# Side-chain replacements in a minibinder designed against GabR

The target was the HTH-type transcriptional regulatory protein GabR from Burkholderiales.

Target sequence: MPGADLPPTLQQRPARDDFRVGLPDASALPFDIWRRLSDRALRRIARGGGEAAQYADPRGQPALREAIARHVSFTRAVGCSADDIVVTAGAQQAFGLLARVLVVPGRTVVAVEQLSYPSLREALAAAGAKVVPVPTDAEGLCVDRLPAEARVVCVTPSHQFPTGVAMSTPRRAALLAFARERQAVVIEDDYDSEFRFAGRPLDALQTLDRADSVCYVGTFSKSLFPALRLGFVVAPPWARAALVRMRELADWHSPVLGQDALADFIAEGHLARHIRKMRKVYGERRRALLEALVRHGADLFEAIPSQAGLHLSARLHAPLRADLLARRAAEAGITLAPLSRYALDPHAADVPEGLAFGYGLIEAARVDDAIRRVAQLARAG

Starting binder sequence: MEFENPREYTEKLGELLEAIRKGDEERVEELLKELIKVVGGTEEYAEYFRRLVRLYRRKFREKR

Co-folded model of the target and the binder:
């Protein structure tokens, strides 16, 4: 029964060769440092004269908001201060809060990428949004295909989920112009951009925003681990009060002990060191995967260019069917997902036959053999 | 009237929630009327927001 009550990503059977998307390698976390910082946070409560044990600021702990603002300003060029930050229970709560404050049930039209994170669009739909898919291409969201009535646009501009493409500079400019002209809101989901392997550094979309159009969503689920349940919104001024009050009404705030430990973890440089370490680890796995796709399946797979994050995707050459190949791979002890799993409409003509390959859980040494076996399965059938 | 400005809606929602939290009943009533107008003024939406106001009043009173 362990899969039945879990989030959808964890409902796939784990396998020896595990390409599940969105799961980081937690085995290298500096647990001694976390234990020490957690103990320090607990001692602060013990010394705080009872008041430190009471309810806290719904925006999040001041030290954490300051640490987040400095971190995301430095690493992503996001323009913000601590006053712009609302700490959340992972990105999923950020999506839920944004949906509750932005969506008028039955009225608000929300554009999402055709291939996108299902839990994001489900949160918007649950709030009563009219959710409309928009295609992406090699330059990201096709902004010229946005419905004229869209007033909220959700994008993964730095590392498109799940294809991995980066939204181009002209497309970013076009999206921000669309939002400015219509007083629309952009939800930027920036879920794994700390891991960039090739090319120039890529700033956030929010960095270019001069009209307060962008609500930026960040997370520590990929850079650290998802069980931490800490993420944040960088909110423009007009959204701040609604998000803060809605957070207070939902569940007051995130647990203080985790927030304080994370604040110290960031401020003392441990996060930056961990990211540098894991960038090397994930870079090796990414390289092994790209090489294996060419070595064993240049006639079967076409990798979609991806310069960042914990996954990449590949198109399958006709007449291969990704859903059948993924099922056969699972039976052979290889877990991976067809791209159609991420489609709002899995049968739409703009949904490619393709596979997503997460490299958070598979060791580099296993990648070549796993891909060889996937290629053998594709050829057999 | 169609819904055209989510930023105005969200800003007024925030102001409404702050007014409820402060117990500023005159401001709550004013903002509720404005919010209903922003969303098109149907009785369905008016009742939705009135229920929301009642819930938030209860929640904030319990915290006090």
């Amino acid at each position: 029964m362990p899969g039945a009550d879990l989030p959808p990503t964890l409902q796939q059977r784990p396998a020896r060769d595990d390409f599940r998307v969105g799961l980081p390698d937690a085995s290298a976390l500096p647990f001694d440092i976390w234990r020490r910082l957690s103990d320090r946070a607990l001692r602060r409560i013990a010394r705080g004269g009872g008041e430190a044990a009471q309810y806290a600021d719904p925006r999040g702990q001041p030290a954490l908001r300051e640490a987040i603002a400095r971190h995301v300003s430095f690493t992503r060029a996001v323009g913000c201060s601590a006053d712009d930050i609302v700490v959340t229970a992972g990105a999923q709560q950020a999506f839920g809060l944004l949906a509750r404050v932005l969506v008028v049930p039955g009225r608000t039209v929300v554009a999402v990428e055709q291939l996108s994170y299902p839990s994001l669009r489900e949160a918007l739909a649950a709030a009563g949004a009219k959710v409309v898919p928009v295609p992406t291409d090699a330059e990201g969201l096709c902004v010229d295909r946005l419905p004229a009535e869209a007033r909220v646009v959700c994008v993964t501009p730095s590392h498109q989920f799940p294809t991995g493409v980066a939204m181009s500079t002209p497309r970013r400019a076009a999206l921000l112009a669309f939002a400015r002209e219509r007083q629309a809101v952009v939800i930027e989901d920036d879920y794994d951009s700390e891991f960039r392997f090739a090319g120039r550094p890529l700033d956030a979309l929010q960095t270019l925003d001069r009209a307060d159009s962008v609500c930026y969503v960040g997370t520590f689920s990929k850079s650290l681990f998802p069980a931490l349940r800490l993420g944040f919104v960088v909110a423009p001024p007009w959204a701040r009060a609604a998000l803060v009050r809605m957070r207070e009404l939902a569940d007051w705030h995130s647990p203080v002990l985790g927030q304080d430990a994370l604040a110290d973890f960031i401020a003392e440089g441990h996060l930056a060191r961990h990211i540098r370490k894991m960038r090397k680890v994930y870079g090796e796995r990414r390289r092994a995967l790209l090489e294996a796709l060419v070595r064993h399946g240049a006639d079967l797979f076409e990798a979609i260019p991806s310069q960042a994050g914990l996954h990449l995707s590949a198109r399958l050459h006709a007449p291969l069917r990704a859903d059948l190949l993924a099922r056969r791979a699972a039976e052979a002890g290889i877990t991976l997902a067809p791209l159609s799993r991420y489609a709002l409409d899995p049968h739409a003509a703009d949904v490619p036959e393709g596979l997503a390959f997460g490299y958070g859980l598979i060791e580099a040494a296993r990648v070549d053999d796993a891909i060889r076996r996937v290629a053998q399965l594709a050829r057999a059938g | 009237m169609e819904f055209e400005n989510p930023r105005e809606y969200t800003e007024k929602l925030g102001e409404l929630l702050e007014a409820i939290r402060k117990g500023d009943e005159e401001r709550v009533e004013e903002l509720l009327k404005e919010l209903i107008k922003v969303v098109g003024g149907t009785e369905e939406y008016a009742e939705y927001f009135r229920r929301l106001v009642r819930l938030y009043r209860r929640k904030f009173r319990e915290k006090r």

All structures and effects on binding described here were computed, and none was tested by experiment.

## 1. Positions 13 and 21

The first trial put methionine in place of Leu13 and tyrosine in place of Arg21, both in the binder's first helix. Leu13 had rested against target Val101, while Arg21 had formed a salt bridge with target Glu248 and lain beside the like-charged Arg245.

The pair was predicted to weaken binding, and the starting design remained the incumbent. Met13 found no stable contact, and Tyr21 touched only target Arg245. Losing a hydrophobic contact and a salt bridge probably outweighed any relief of charge repulsion.

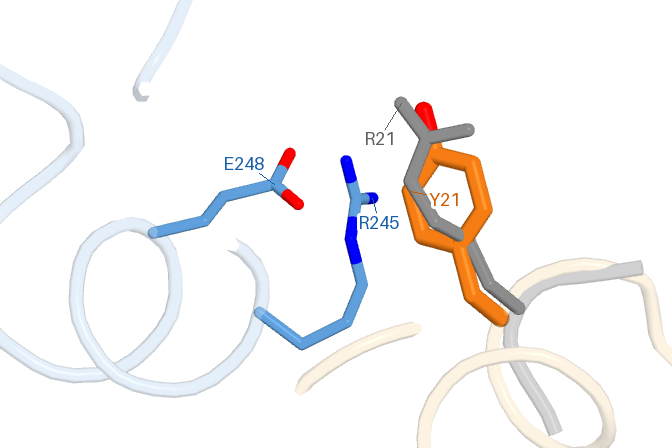
Tyrosine (orange) in place of binder Arg21 (gray), with target Arg245 and Glu248 in blue. These views use one predicted model apiece and draw its polar contacts as dashes; some don't hold up in repeat predictions, and the text doesn't count them.

## 2. Positions 6 and 10

The first helix received tyrosine in place of Pro6 and leucine in place of Thr10. Pro6 had contacted target Arg151 and Val185. Thr10 had sat among target Val101, Trp238 and Ala239, hydrogen bonding to the Val101 backbone.

This design came out behind in the prediction and was dropped. Tyr6 bonded to the backbone of target Leu102, and the binder's N-terminus gained contacts, but Leu10 could not supply threonine's hydrogen bond. Binder Arg7 also lost its bonds to target Ala179 and Ser213, suggesting that the bulkier side chains shifted the helix.

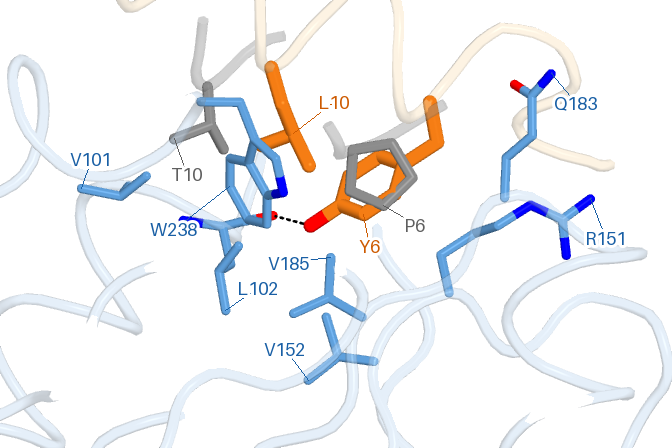
Tyrosine in place of binder Pro6 and leucine in place of Thr10, with target Val101, Leu102, Arg151 and Trp238.

## 3. Positions 4 and 63

Valine in place of Glu4, in the N-terminal loop, was combined with histidine in place of Lys63, in the third helix. Glu4 had only grazed target Arg151 and Arg182. Lys63 had formed a salt bridge with target Glu248 and leaned on Trp252.

The result was a predicted gain, and both replacements were carried forward. Val4 settled against target Val104 and Arg107, binder Glu2 gained a backbone hydrogen bond with that arginine, and binder Phe3 reached target Glu149. His63 kept the tryptophan contact without the salt bridge. A better seated loop was a plausible cause, although neither replacement was tested alone.

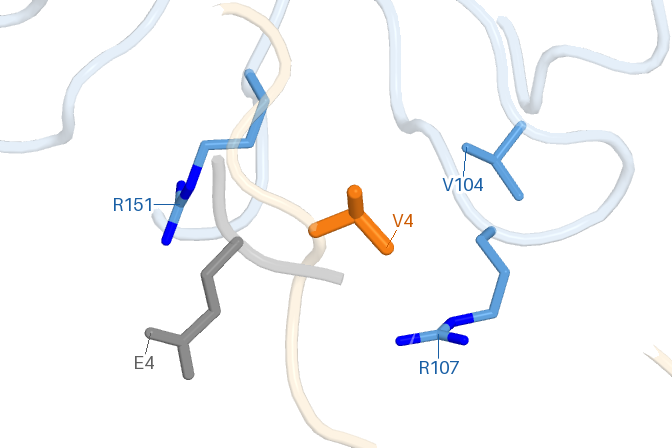
Valine in place of binder Glu4, with target Val104, Arg107 and Arg151.

## 4. Position 63

The only replacement was glutamine in place of His63, which had lain against target Trp252.

It was predicted to be harmless but no improvement, so histidine stayed. Gln63 preserved that contact and added a hydrogen bond to the backbone of target Glu248. Near the end of a helix, such a bond may have been worth little more than the bonds to water it replaced.

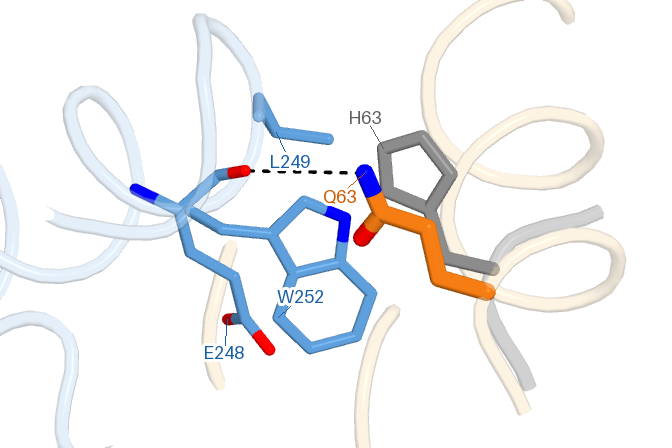
Glutamine in place of binder His63, with target Glu248, Leu249 and Trp252.

## 5. Positions 7 and 39

This trial put glycine in place of Arg7 and, in the second helix, glutamine in place of Val39. On the target, Arg7 had touched Gln183, Ser213 and Trp238 and hydrogen bonded to Ser213 and the backbones of Ala179, Ala184 and Ala211. Val39 had contacted target Val104 and made a backbone hydrogen bond with Arg107.

A large predicted loss left the incumbent standing. The binder could no longer be placed on the target with confidence. Glycine removed an extensively engaged side chain and may have loosened the helix, while glutamine brought a polar group to a hydrophobic contact; either could have been responsible.

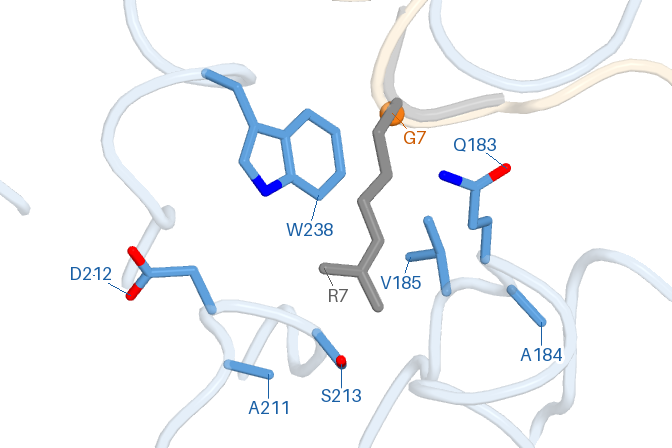
Glycine in place of binder Arg7, with target Gln183, Ala184, Ala211, Ser213 and Trp238.

## 6. Positions 9 and 17

Alanine in place of Tyr9 accompanied asparagine in place of Leu17, both in the first helix. Tyr9 had covered target Val101, Leu102 and Val104, and Leu17 had met target Arg245 and Met246.

The combination was predicted to impair binding severely and was discarded. No reliable binding arrangement emerged, so new contacts could not be assigned. Stripping nonpolar surface from separate parts of the helix was the likely cause.

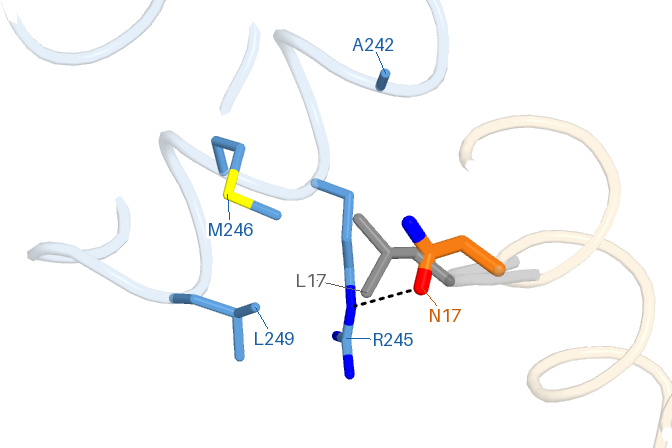
Asparagine in place of binder Leu17, with target Ala242, Arg245, Met246 and Leu249.

## 7. Positions 17 and 56

The binder received phenylalanine in place of Leu17 and, in the third helix, asparagine in place of Tyr56. Both old residues had faced the same target helix, Leu17 at Arg245 and Met246, and Tyr56 at Met246 and Leu249.

The design came out far behind in the prediction, and neither replacement was kept. Phe17 additionally reached target Ala242, while Asn56 traded its hydrophobic contacts for a hydrogen bond to target Arg245. Binder Glu18 lost its salt bridge to that arginine. Crowding at position 17, lost aromatic packing at 56, or both may have disturbed this region.

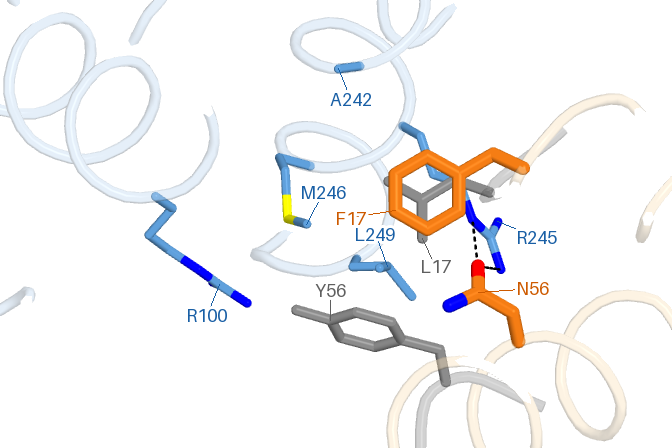
Phenylalanine in place of binder Leu17 and asparagine in place of Tyr56, with target Ala242, Arg245, Met246 and Leu249.

## 8. Positions 7 and 17

Methionine in place of Arg7 was paired with glutamate in place of Leu17. Arg7 had made its hydrogen bonds beside target Ser213 and Trp238, and Leu17 had adjoined target Arg245 and Met246.

Together they were predicted to be very harmful, and the incumbent was retained. Met7 lay against target Val185, Ser213 and Trp238 without hydrogen bonds. Glu17 lost target Met246 and formed no salt bridge with Arg245, while binder Glu18 and Arg21 each lost some packing. A charge at a hydrophobic position may have been costly, but this trial could not separate the replacements.

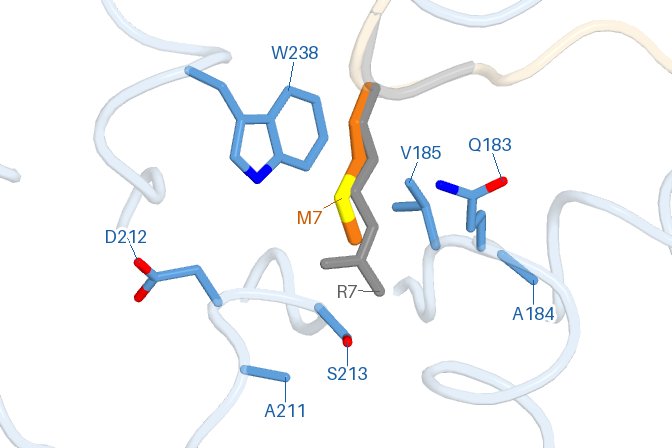
Methionine in place of binder Arg7, with target Val185, Ser213 and Trp238.

## 9. Position 3

Proline was tried in place of Phe3, a loop residue that had touched target Glu149 and Arg151.

This replacement was predicted to strengthen binding and entered the incumbent. Pro3 touched the same residues, so the contacts did not explain the gain. Proline's restricted backbone may have helped hold the loop in its bound shape.

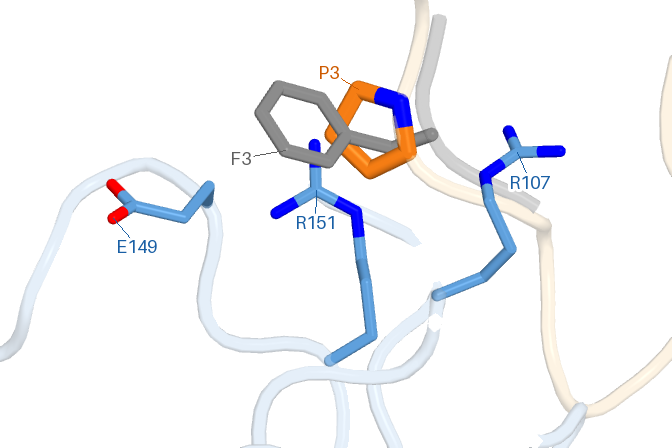
Proline in place of binder Phe3, with target Arg107, Glu149 and Arg151.

## 10. Positions 7 and 48

Next came glutamine in place of Arg7 and phenylalanine in place of Tyr48. Arg7 had bonded to target Ser213 and nearby backbone groups, and Tyr48, in the third helix, had rested on target Pro105.

The outcome was a predicted loss, and the pair was set aside. Gln7 still touched target Gln183 and Trp238 and bonded to the Ala184 backbone, but no longer reached Ser213. Phe48 had no persistent contact. The shorter, polar glutamine may have filled its site less well, and losing the proline contact may also have mattered.

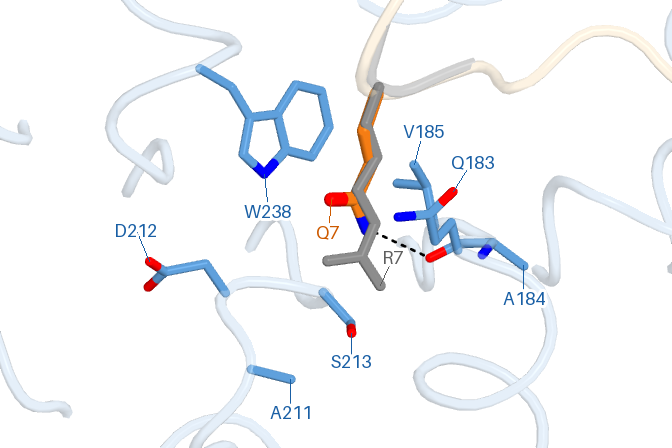
Glutamine in place of binder Arg7, with target Gln183, Ala184, Ser213 and Trp238.

## 11. Positions 6 and 56

This trial introduced methionine in place of Pro6 and tryptophan in place of Tyr56. In the incumbent, Pro6 had met target Arg151 and Val185, and Tyr56 had met target Leu249.

Predicted binding was essentially unchanged, and the incumbent stayed. Met6 contacted target Leu102, Thr108 and Arg151, and Trp56 spanned target Met246 and Leu249. However, binder Tyr9 lost target Val101 and Leu102, so the added packing may have been offset.

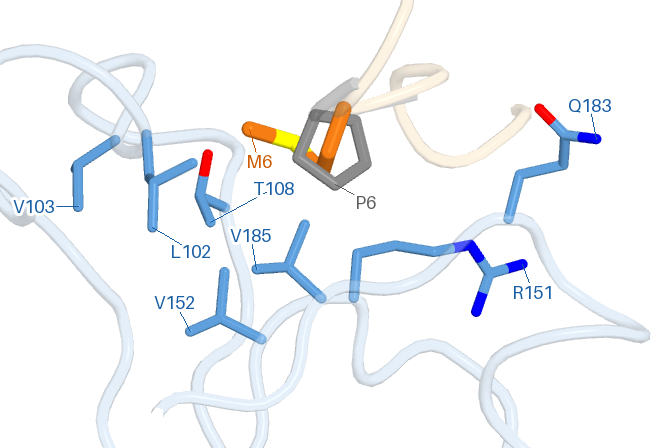
Methionine in place of binder Pro6, with target Leu102, Thr108, Arg151 and Val185.

## 12. Positions 7 and 45

Lysine in place of Arg7 came with alanine in place of Tyr45, in the third helix. Arg7 had occupied the site beside target Ser213 and Trp238. Tyr45 had lain on target Val104 and Arg107 and bonded to the Pro105 backbone.

The design came out level in the prediction and was not adopted. Lys7 touched target Val185, Ser213 and Trp238, bonding to Ser213 and the Ala211 backbone. Ala45 made no lasting contact, but binder Leu13, Leu17 and Leu52 all reached target Met246. Either Tyr45 contributed little or the new contacts compensated for it.

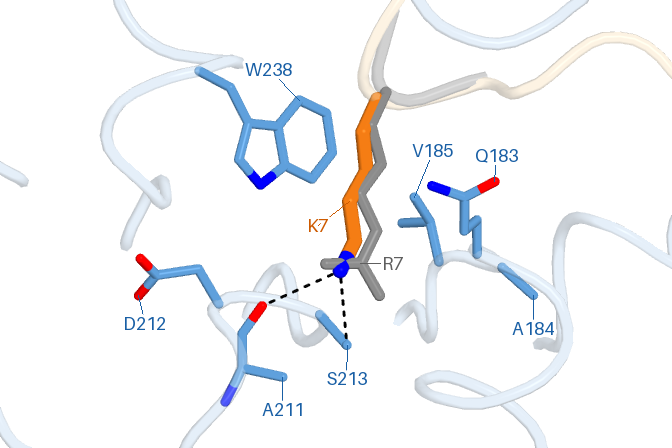
Lysine in place of binder Arg7, with target Val185, Ala211, Ser213 and Trp238.

## 13. Positions 7 and 8

The first helix received methionine in place of Arg7 and alanine in place of Glu8. Arg7 had held its hydrogen bond network around target Gln183 and Ser213, whereas Glu8 had lacked a regular target partner.

The pair was predicted to improve binding, and this design became the incumbent. Met7 fitted against target Val185, Ser213 and Trp238, while Ala8 made no stable contact. Binder Asn5, Pro6 and Leu17 gained target Gln183, Val152 and Met246, respectively.

Nonpolar packing apparently could substitute for arginine's hydrogen bonds, and alanine may have stabilized the helix, although their contributions were not separated. In hindsight, Glu17 was the likelier source of the loss in trial 8.

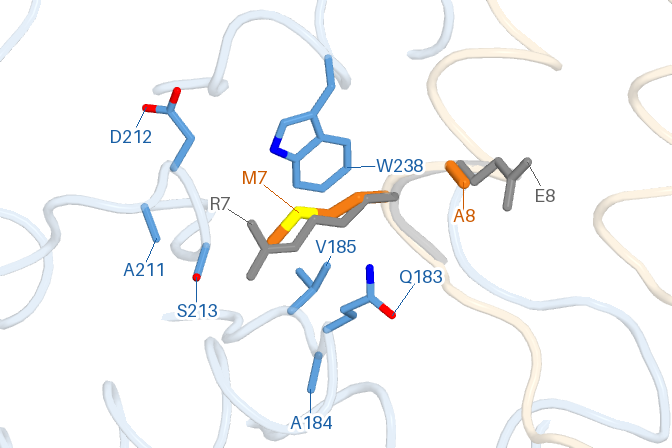
Methionine in place of binder Arg7 and alanine in place of Glu8, with target Val185, Ser213 and Trp238.

## 14. Positions 10 and 21

Alanine in place of Thr10 was combined with lysine in place of Arg21. Thr10 had bonded to the backbone of target Val101 and touched Val101, Trp238 and Ala239. Arg21 had paired with target Glu248 beside Arg245.

These replacements were predicted to be harmful and were not kept. Ala10 touched only target Trp238, and Lys21 preserved the salt bridge but lost its packing against Glu248. The missing threonine hydroxyl and reduced packing at both positions were plausible causes.

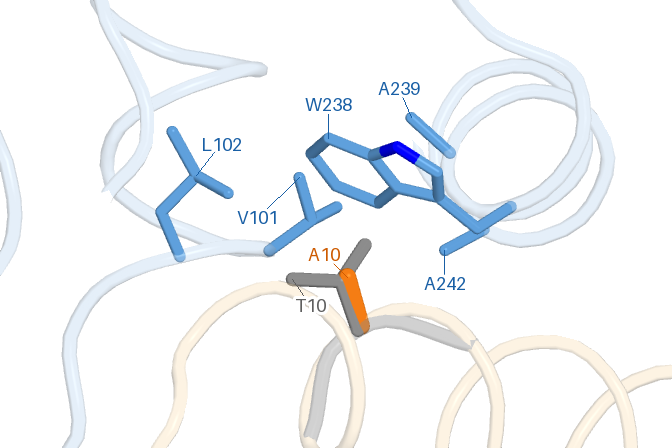
Alanine in place of binder Thr10, with target Val101, Trp238 and Ala239.

## 15. Positions 10 and 18

Alanine was again put in place of Thr10, now with threonine in place of Glu18. Thr10 had bonded to the backbone of target Val101, and Glu18, further along the first helix, had formed a salt bridge with target Arg245.

The design came out behind in the prediction, leaving the incumbent unchanged. Ala10 contacted target Val101 and Trp238 without the hydrogen bond, and Thr18 only brushed target Ala241 and Arg245. Every replacement of Thr10 had removed that bond and accompanied a predicted loss, suggesting that it mattered, though the broken salt bridge may also have contributed here.

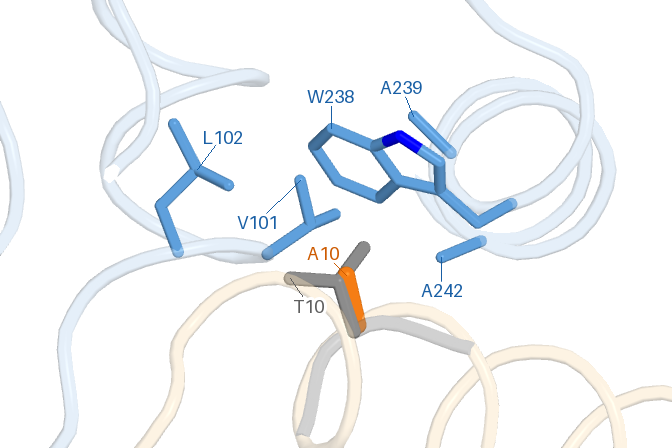
Alanine in place of binder Thr10, with target Val101, Leu102, Trp238 and Ala239.

## Final design and target preferences

The best design came from trial 13 and was far ahead of the start in the prediction. It carried Pro3, Val4, Met7, Ala8 and His63, and its interface was modeled with confidence.

Final binder sequence: MEPVNPMAYTEKLGELLEAIRKGDEERVEELLKELIKVVGGTEEYAEYFRRLVRLYRRKFREHR

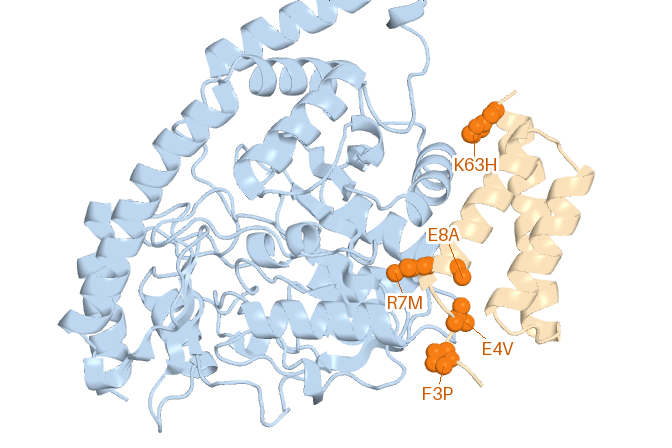
The whole final complex, with the target in pale blue, the binder in pale orange and side chains that differ from the start as orange spheres.

The predictions favored an interface carried by the binder's first helix, although most evidence came from paired replacements. Position 7 suited a long side chain reaching target Ser213 and Trp238, with methionine in the best design and arginine or lysine also workable. Threonine was favored at 10 for its bond to the target Val101 backbone, tyrosine at 9 over target Val101, Leu102 and Val104, and leucine at 17 beside target Met246.

Around this core, the predictions favored proline at 3, valine at 4, an aromatic residue at 56 against target Leu249, and salt bridges from binder Glu18 and Arg21 to target Arg245 and Glu248, respectively. Positions 45 and 63 appeared more tolerant. The largest predicted losses marked the combinations to avoid: glycine at 7 with a polar residue at 39, and a polar, charged or bulkier residue at 17 alongside a change at 9, 7 or 56.